A phenylalanine on a helix of the ribonuclease P protein component from Hyphomicrobiales presents its aromatic ring to the binder studied here, a helical minibinder of 68 residues. Beside this helix, strands and loops supply further hydrophobic side chains, bordered by lysines and arginines. All structures and effects on binding described here are predicted by computation, and none has been measured in a laboratory.

Target sequence: MERLLRRRDFLSAAKGRFVPQAGVLLQGRDRADDAPPRVGFTCTKKLGNAVARNRIRRRIKEAARLVMADVARPGFDYVLIGREASKTRAFEALKKDIISAVSKLHATPGVGDTRTKR

Starting binder sequence: SREEIYEELKRIFSKLGLEKAFEKFLRAFENGEAEEPWAELVLELFDVASSDEANSTIALLVDFLAAQ

Backbone model:
């Protein structure tokens, strides 16, 4: 039961559109509802030890906290995925990356969006 | 068919030099522990392919996974 629910949730999230930037990879998914936006953060073990990953996660999370309210839309889930360049990218550049990624996601109607009309 | 989609995915990932990462992900998905290998595969894909090719490949992979 729990495994089947995780599989379905995994497949649903995997259908989101990806938008790469130098310092982050954005994944956006249309929930098809009116609830507030939600933002998640992922940093794979390939990016370093626990100390390095926690620093990367904190930097991306803080950058997102400062900018997502300006660009996020109701009904969307966003995941910000750390990249190698996230380690050293200037904090102001991370903020610009997030803004640009979200703007690109929403500027390309239908791309990466698998919604079926009702 | 599911087999046709699998062969297409193999061709794509082989061309991109990511066949090992793709097979690692598939094994992890069958074992129910796919989140980390998925994220790794996606990141590698965007390192070597255009955004459009990477997103198309991901969509095809998701179709393959859902066909079970």
């Amino acid at each position: 039961m729990e495994r089947l629910l995780r599989r379905r949730d995994f497949l649903s999230a995997a259908k989101g559109r990806f938008v790469p930037q130098a310092g982050v990879l954005l994944q956006g998914r249309d929930r098809a509802d009116d609830a507030p936006p939600r933002v998640g953060f992922t940093c794979t073990k390939k990016l370093g030890n626990a100390v390095a990953r926690n620093r990367i996660r904190r930097r991306i999370k803080e950058a997102a906290r400062l900018v997502m309210a300006d660009v996020a839309r109701p009904g969307f889930d966003y995941v910000l995925i750390g990249r190698e360049a996230s380690k050293t990218r200037a904090f102001e550049a991370l903020k610009k990356d997030i803004i640009s990624a979200v703007s690109k996601l929403h500027a390309t109607p239908g791309v990466g969006d698998t919604r079926t009309k009702r | 068919s599911r087999e046709e989609i699998y062969e297409e995915l193999k061709r794509i990932f082989s061309k991109l030099g990511l066949e090992k990462a793709f097979e690692k992900f598939l094994r992890a998905f069958e074992n129910g522990e796919a989140e980390e290998p998925w994220a790794e595969l996606v990141l590698e894909l965007f390192d070597v392919a255009s955004s459009d090719e990477a997103n198309s490949t991901i969509a095809l992979l998701v179709d393959f996974l859902a066909a079970q």

That phenylalanine is the target's F10. The binder faces the site with its second, third and fourth helices. Each mutant is made from the running best, initially the starting design, and compared with it.

The first mutant, E to K at position 44, leaves predicted affinity about the same. On the binder's third helix, E44 forms a salt bridge with the target's K46, which the new lysine only grazes. Even a charge reversal is tolerated, suggesting that this ion pair contributes little.

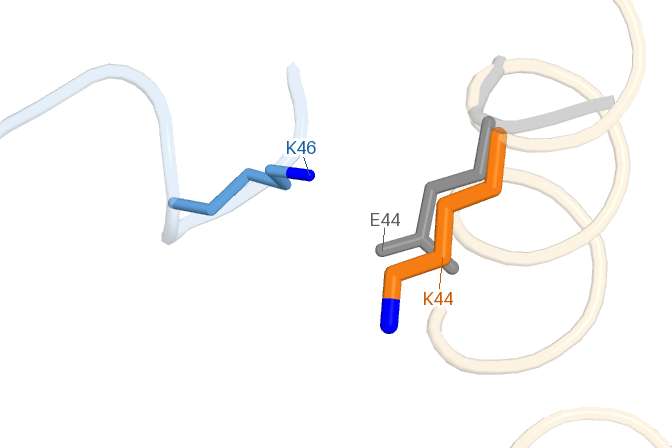
E to K at position 44 beside the target's K46, with the old side chain gray, the new one orange and target residues blue. Only one of the repeated predictions is pictured each time, with dashes for its possible hydrogen bonds; a bond that most other predictions lack is treated as absent in the text.

With E to L at position 44, computed binding again holds level. Leucine gives up the salt bridge and finds no lasting partner on the target. Water competes well for exposed charges, which may explain why neither substitution matters. E44 stays.

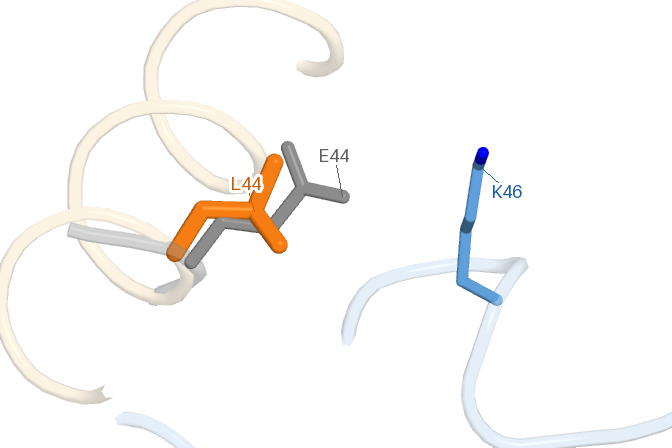
E to L at position 44, with the target's K46.

Substituting F to S at position 29 lowers predicted affinity. From the binder's second helix, F29 lies against the target's R7 and F10, whereas serine keeps no regular contact. The small polar side chain probably leaves bare a surface that the ring covered, and F29 is retained.

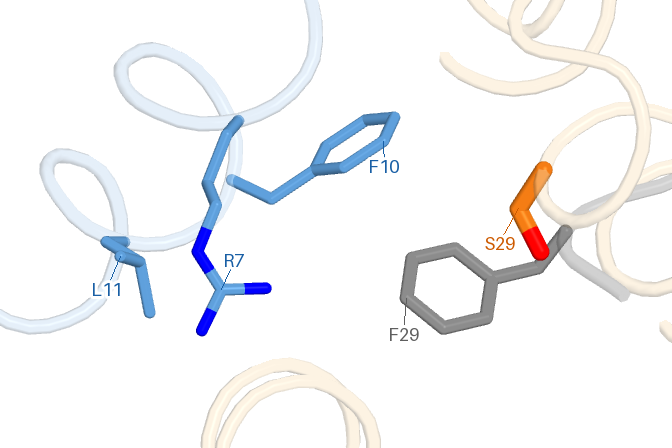
F to S at position 29, with the target's R7, F10 and L11.

When E to A at position 36 is combined with V to T at position 62, the modelled interface deteriorates. The binder's E36, on the third helix, rests on the target's T44 and K45 and hydrogen-bonds to the K45 backbone, and alanine loses all of this. On the fourth helix, V62 packs against the target's A14 and K15, while the more polar threonine merely brushes L11 and A14. Either loss could be responsible, and neither substitution is kept.

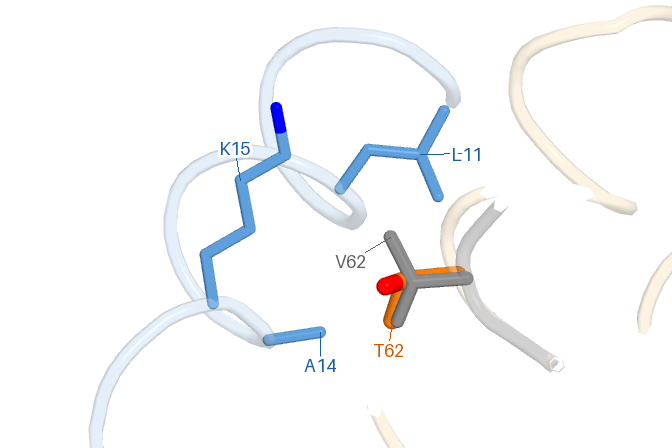
V to T at position 62, with the target's L11, A14 and K15.

Computed binding goes down sharply with F to R at position 25. The binder's F25, on the second helix, meets the target's F10. The mutant cannot be placed on the target with confidence, so its contacts are unknown, but a flexible, charged side chain is plausibly a poor replacement for a ring in a hydrophobic cluster. The starting design remains the running best.

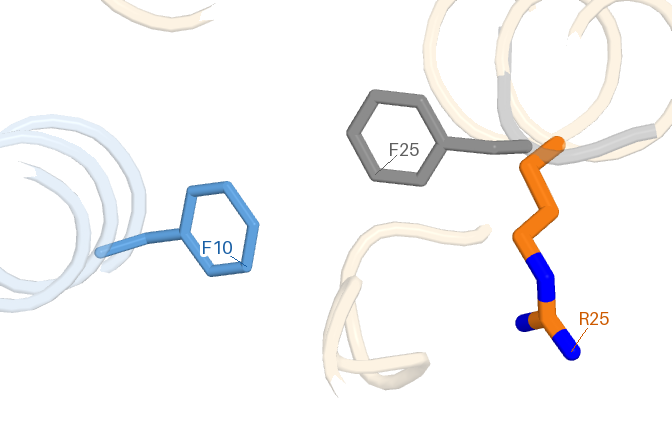
F to R at position 25, with the mutant laid onto the earlier design's pose beside the target's F10.

For A to L at position 39, predicted affinity rises. Alanine, on the binder's third helix, scarcely reaches the target's T44, but leucine fits against T42, C43, T44 and I81. The longer hydrophobic side chain appears to fill space that a methyl group leaves empty. This mutant becomes the running best.

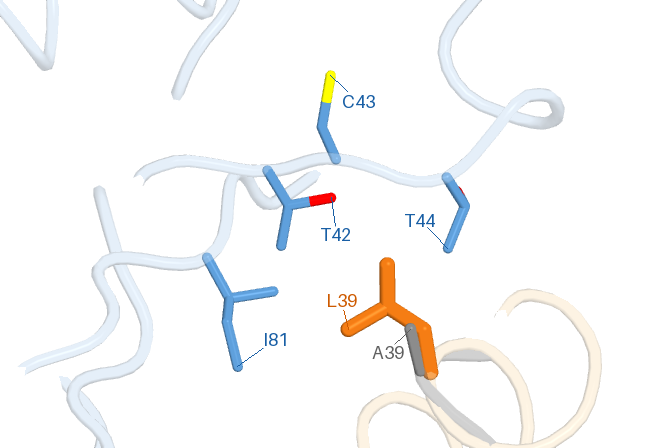
A to L at position 39, with the target's T42, C43, T44 and I81.

The modelled interface improves with V to I at position 62. In the running best, valine packs only on the target's A14, and isoleucine extends to K15 as well, probably because its extra carbon covers more nonpolar surface. Contacts around the target's R7 also shift: its hydrogen bond moves from the backbone of the binder's L65 to that of E30, and the binder's like-charged R2 is no longer close. These shifts may contribute too. I62 is carried forward alongside L39.

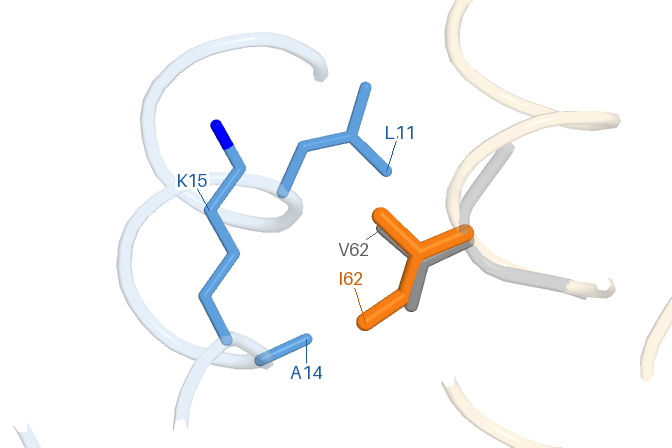
V to I at position 62, with the target's L11, A14 and K15.

Together, S to P at position 51 and D to E at position 63 make no appreciable difference to computed binding. Both lie in the binder's fourth helix. Proline sits against the target's P20 as serine does, and neither acid at 63 engages the target steadily. The hydrogen bond from the target's R7 returns to the binder's L65, suggesting that its choice of partner matters little. The pair is not adopted.

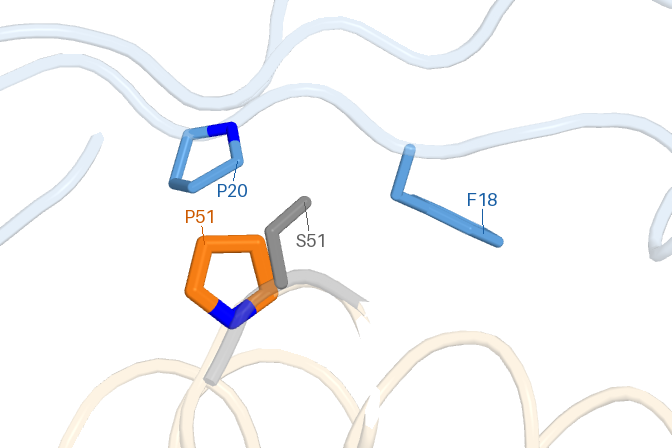
S to P at position 51, with the target's F18 and P20.

Predicted affinity is essentially unchanged by F to Y at position 29. Tyrosine preserves the packing on the target's R7 and F10, although a hydrogen bond from this residue's backbone to R7 disappears. Set beside the serine mutant, this suggests that the ring is what counts and an added hydroxyl is tolerated. The running best keeps F29.

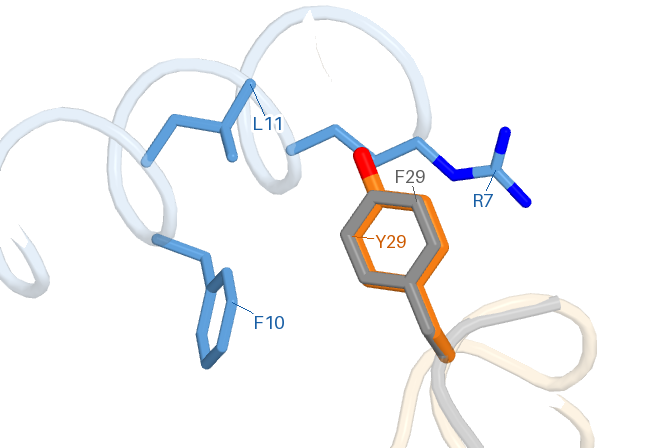
F to Y at position 29, with the target's R7, F10 and L11.

F to A at position 25 is expected to hurt binding severely. Alanine no longer holds the contact with the target's F10. Since it introduces no charge, the likely cause is loss of the ring itself, which may also support the binder's own fold. F25 stays.

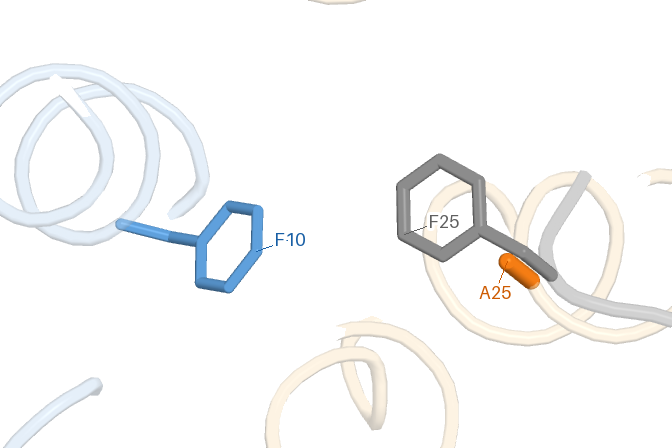
F to A at position 25, with the target's F10.

The reversion L to A at position 39 makes predicted affinity fall steeply. Leucine's packing against the target's T42, C43, T44 and I81 dwindles to glancing contact with the two threonines. This supports the inference that the patch needs filling, even with I62 in place, and L39 is retained.

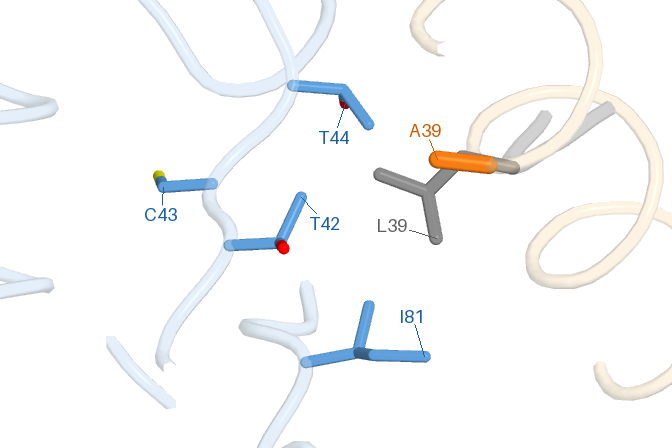
L to A at position 39, with the target's T42, C43, T44 and I81.

With I to T at position 58, the modelled interface is about as good as before. The isoleucine, on the binder's fourth helix, leans on the target's F18, which threonine hardly reaches. The binder's V42 and F46 also cover that ring, perhaps making this contact dispensable. The running best is unchanged.

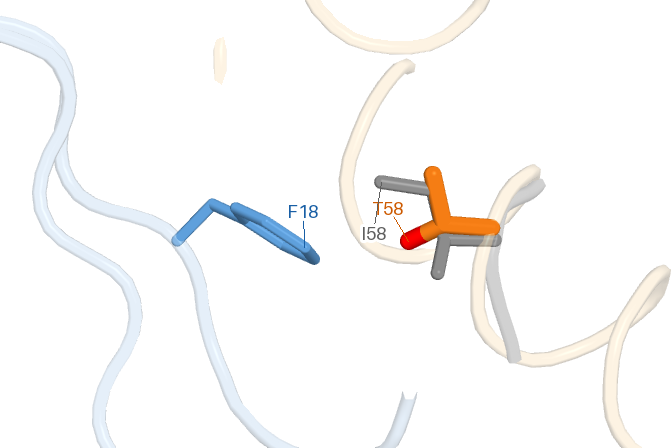
I to T at position 58, with the target's F18.

Computed binding stays roughly level for L to V at position 43. From the binder's third helix, leucine packs on the target's L25 and I81, while the shorter valine only skims L25, T44, I81 and G82. The hydrogen bond between the binder's E30 backbone and the target's R7 also goes. The contacts do not explain why these losses cost so little. L43 is kept.

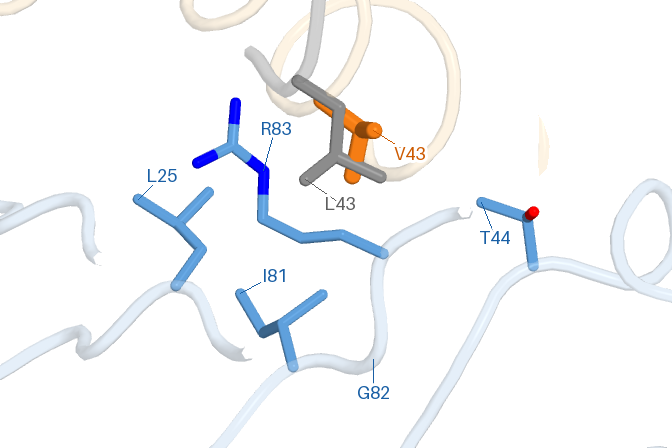
L to V at position 43, with the target's L25, T44, I81, G82 and R83.

Pairing A to P at position 34 with E to Q at position 40, both in the binder's third helix, is expected to help binding. Proline keeps alanine's contact with the target's F10. The residue at 40 trades packing on the target's T44 for packing on K46, and the binder's L43 now meets T44. Proline may stiffen the beginning of the helix, or glutamine may allow a closer fit, but their effects cannot be separated. Both enter the running best.

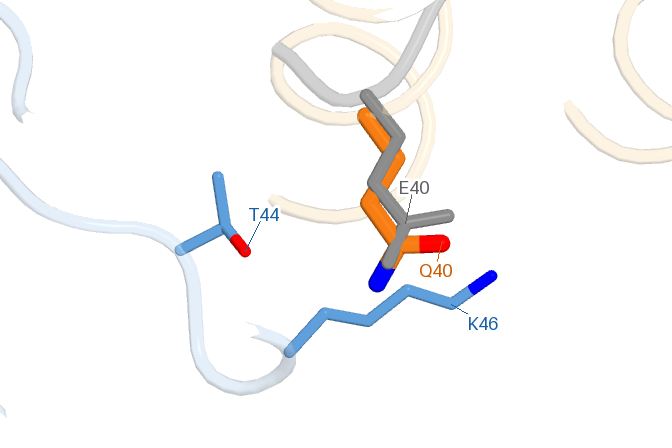
E to Q at position 40, with the target's T44 and K46.

Q to K at position 68 has no clear effect on predicted affinity. This residue ends the binder in a loop, where glutamine makes only slight contact with the target's R7 and lysine makes none that persists. There seems to be little here to lose, and Q68 remains.

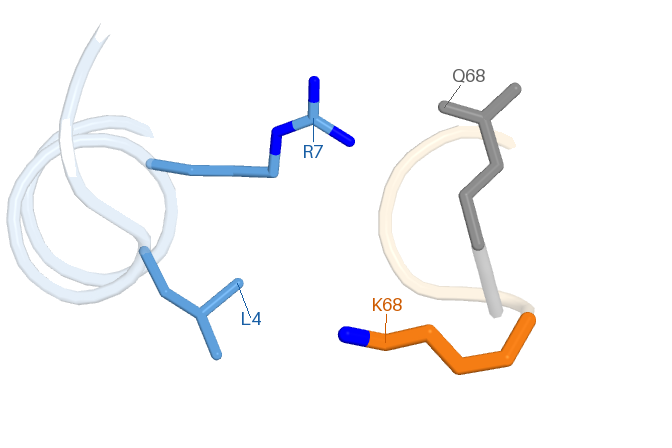
Q to K at position 68, with the target's L4 and R7.

The modelled interface deteriorates greatly with F to E at position 25. Glutamate makes no stable contact with the target, and the damage spreads: the binder's F29 and P34 leave the target's F10, and its W38 leaves A14. New contacts from the binder's E35, P37 and Q40 to the target's K45, L5 and T44, respectively, do not compensate. With arginine, alanine and glutamate all faring poorly, the ring of F25 appears to organize the cluster around F10, and it is retained.

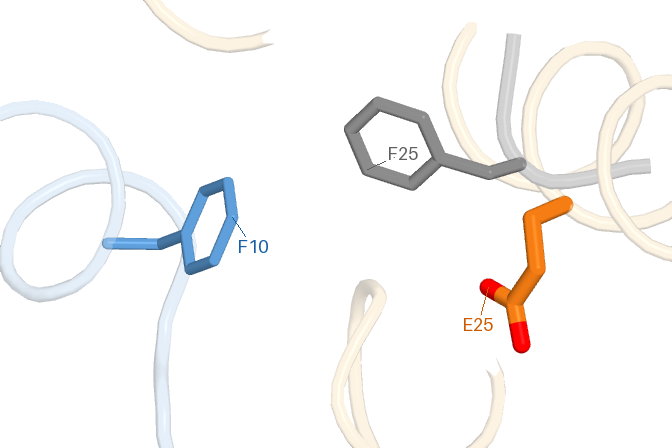
F to E at position 25, with the target's F10.

For F to L at position 46, computed binding barely moves. From the binder's third helix, leucine reaches the same target residues as phenylalanine, namely F18, P20 and L25, while a few neighbouring contacts are exchanged. Hydrophobic bulk seems sufficient here without aromaticity. The running best keeps F46.

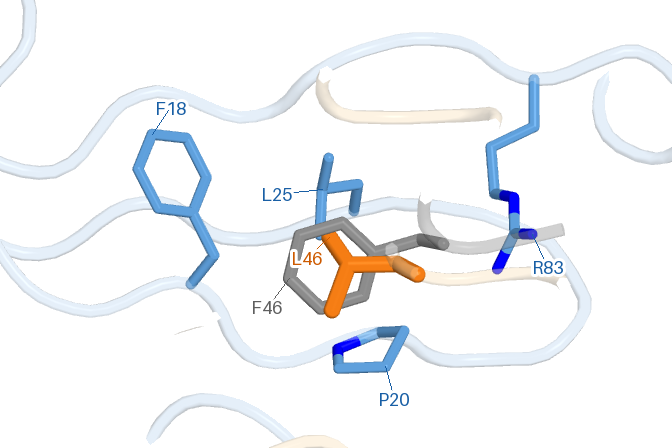
F to L at position 46, with the target's F18, P20, L25 and R83.

Predicted affinity falls with L to S at position 39. Leucine here lies against the target's T42, T44 and I81, whereas serine just grazes T44. Like alanine, it is probably too short to fill the patch, so L39 stays.

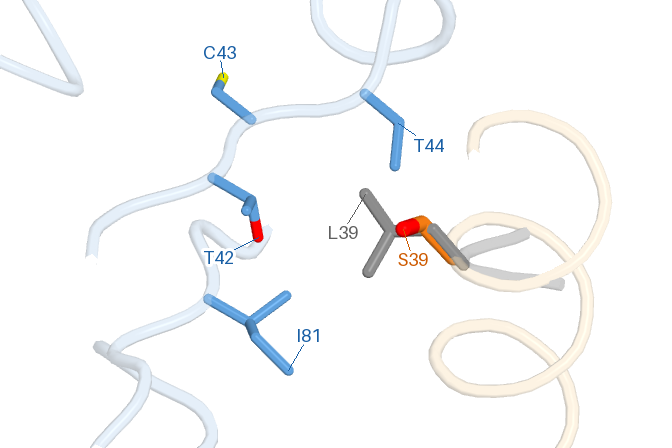
L to S at position 39, with the target's T42, C43, T44 and I81.

The best design overall carries A to P at position 34, A to L at position 39, E to Q at position 40 and V to I at position 62. Its predicted binding is far better than that of the starting design, and its interface is modelled with confidence.

Final binder sequence: SREEIYEELKRIFSKLGLEKAFEKFLRAFENGEPEEPWLQLVLELFDVASSDEANSTIALLIDFLAAQ

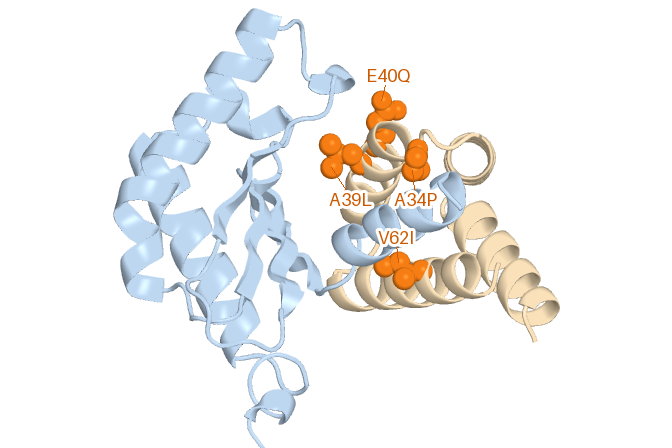
The final complex, with the target pale blue, the binder pale orange and the side chains that differ from the start as orange spheres.

Against this target, the predictions favor close hydrophobic packing. The target's F10 calls for phenylalanine at binder position 25 and an aromatic ring, phenylalanine or tyrosine, at 29. The patch formed by the target's T42, T44 and I81 is best served, among the residues tried, by leucine at 39, and its A14 and K15 by isoleucine at 62. Proline at 34 and glutamine at 40 are favored as a pair. Around the target's F18, P20 and L25 there is more latitude, with leucine at 46, valine at 43 or threonine at 58 each tolerated.

Despite the target's many positive charges, the side chains tried at binder positions 44 and 68 make little predicted difference. The final salt bridges, from the binder's D47 and D52 to the target's R83 and R17, remain untested. The predictions argue against small or charged residues at 25, serine at 29, short side chains at 39, and the combination of alanine at 36 with threonine at 62.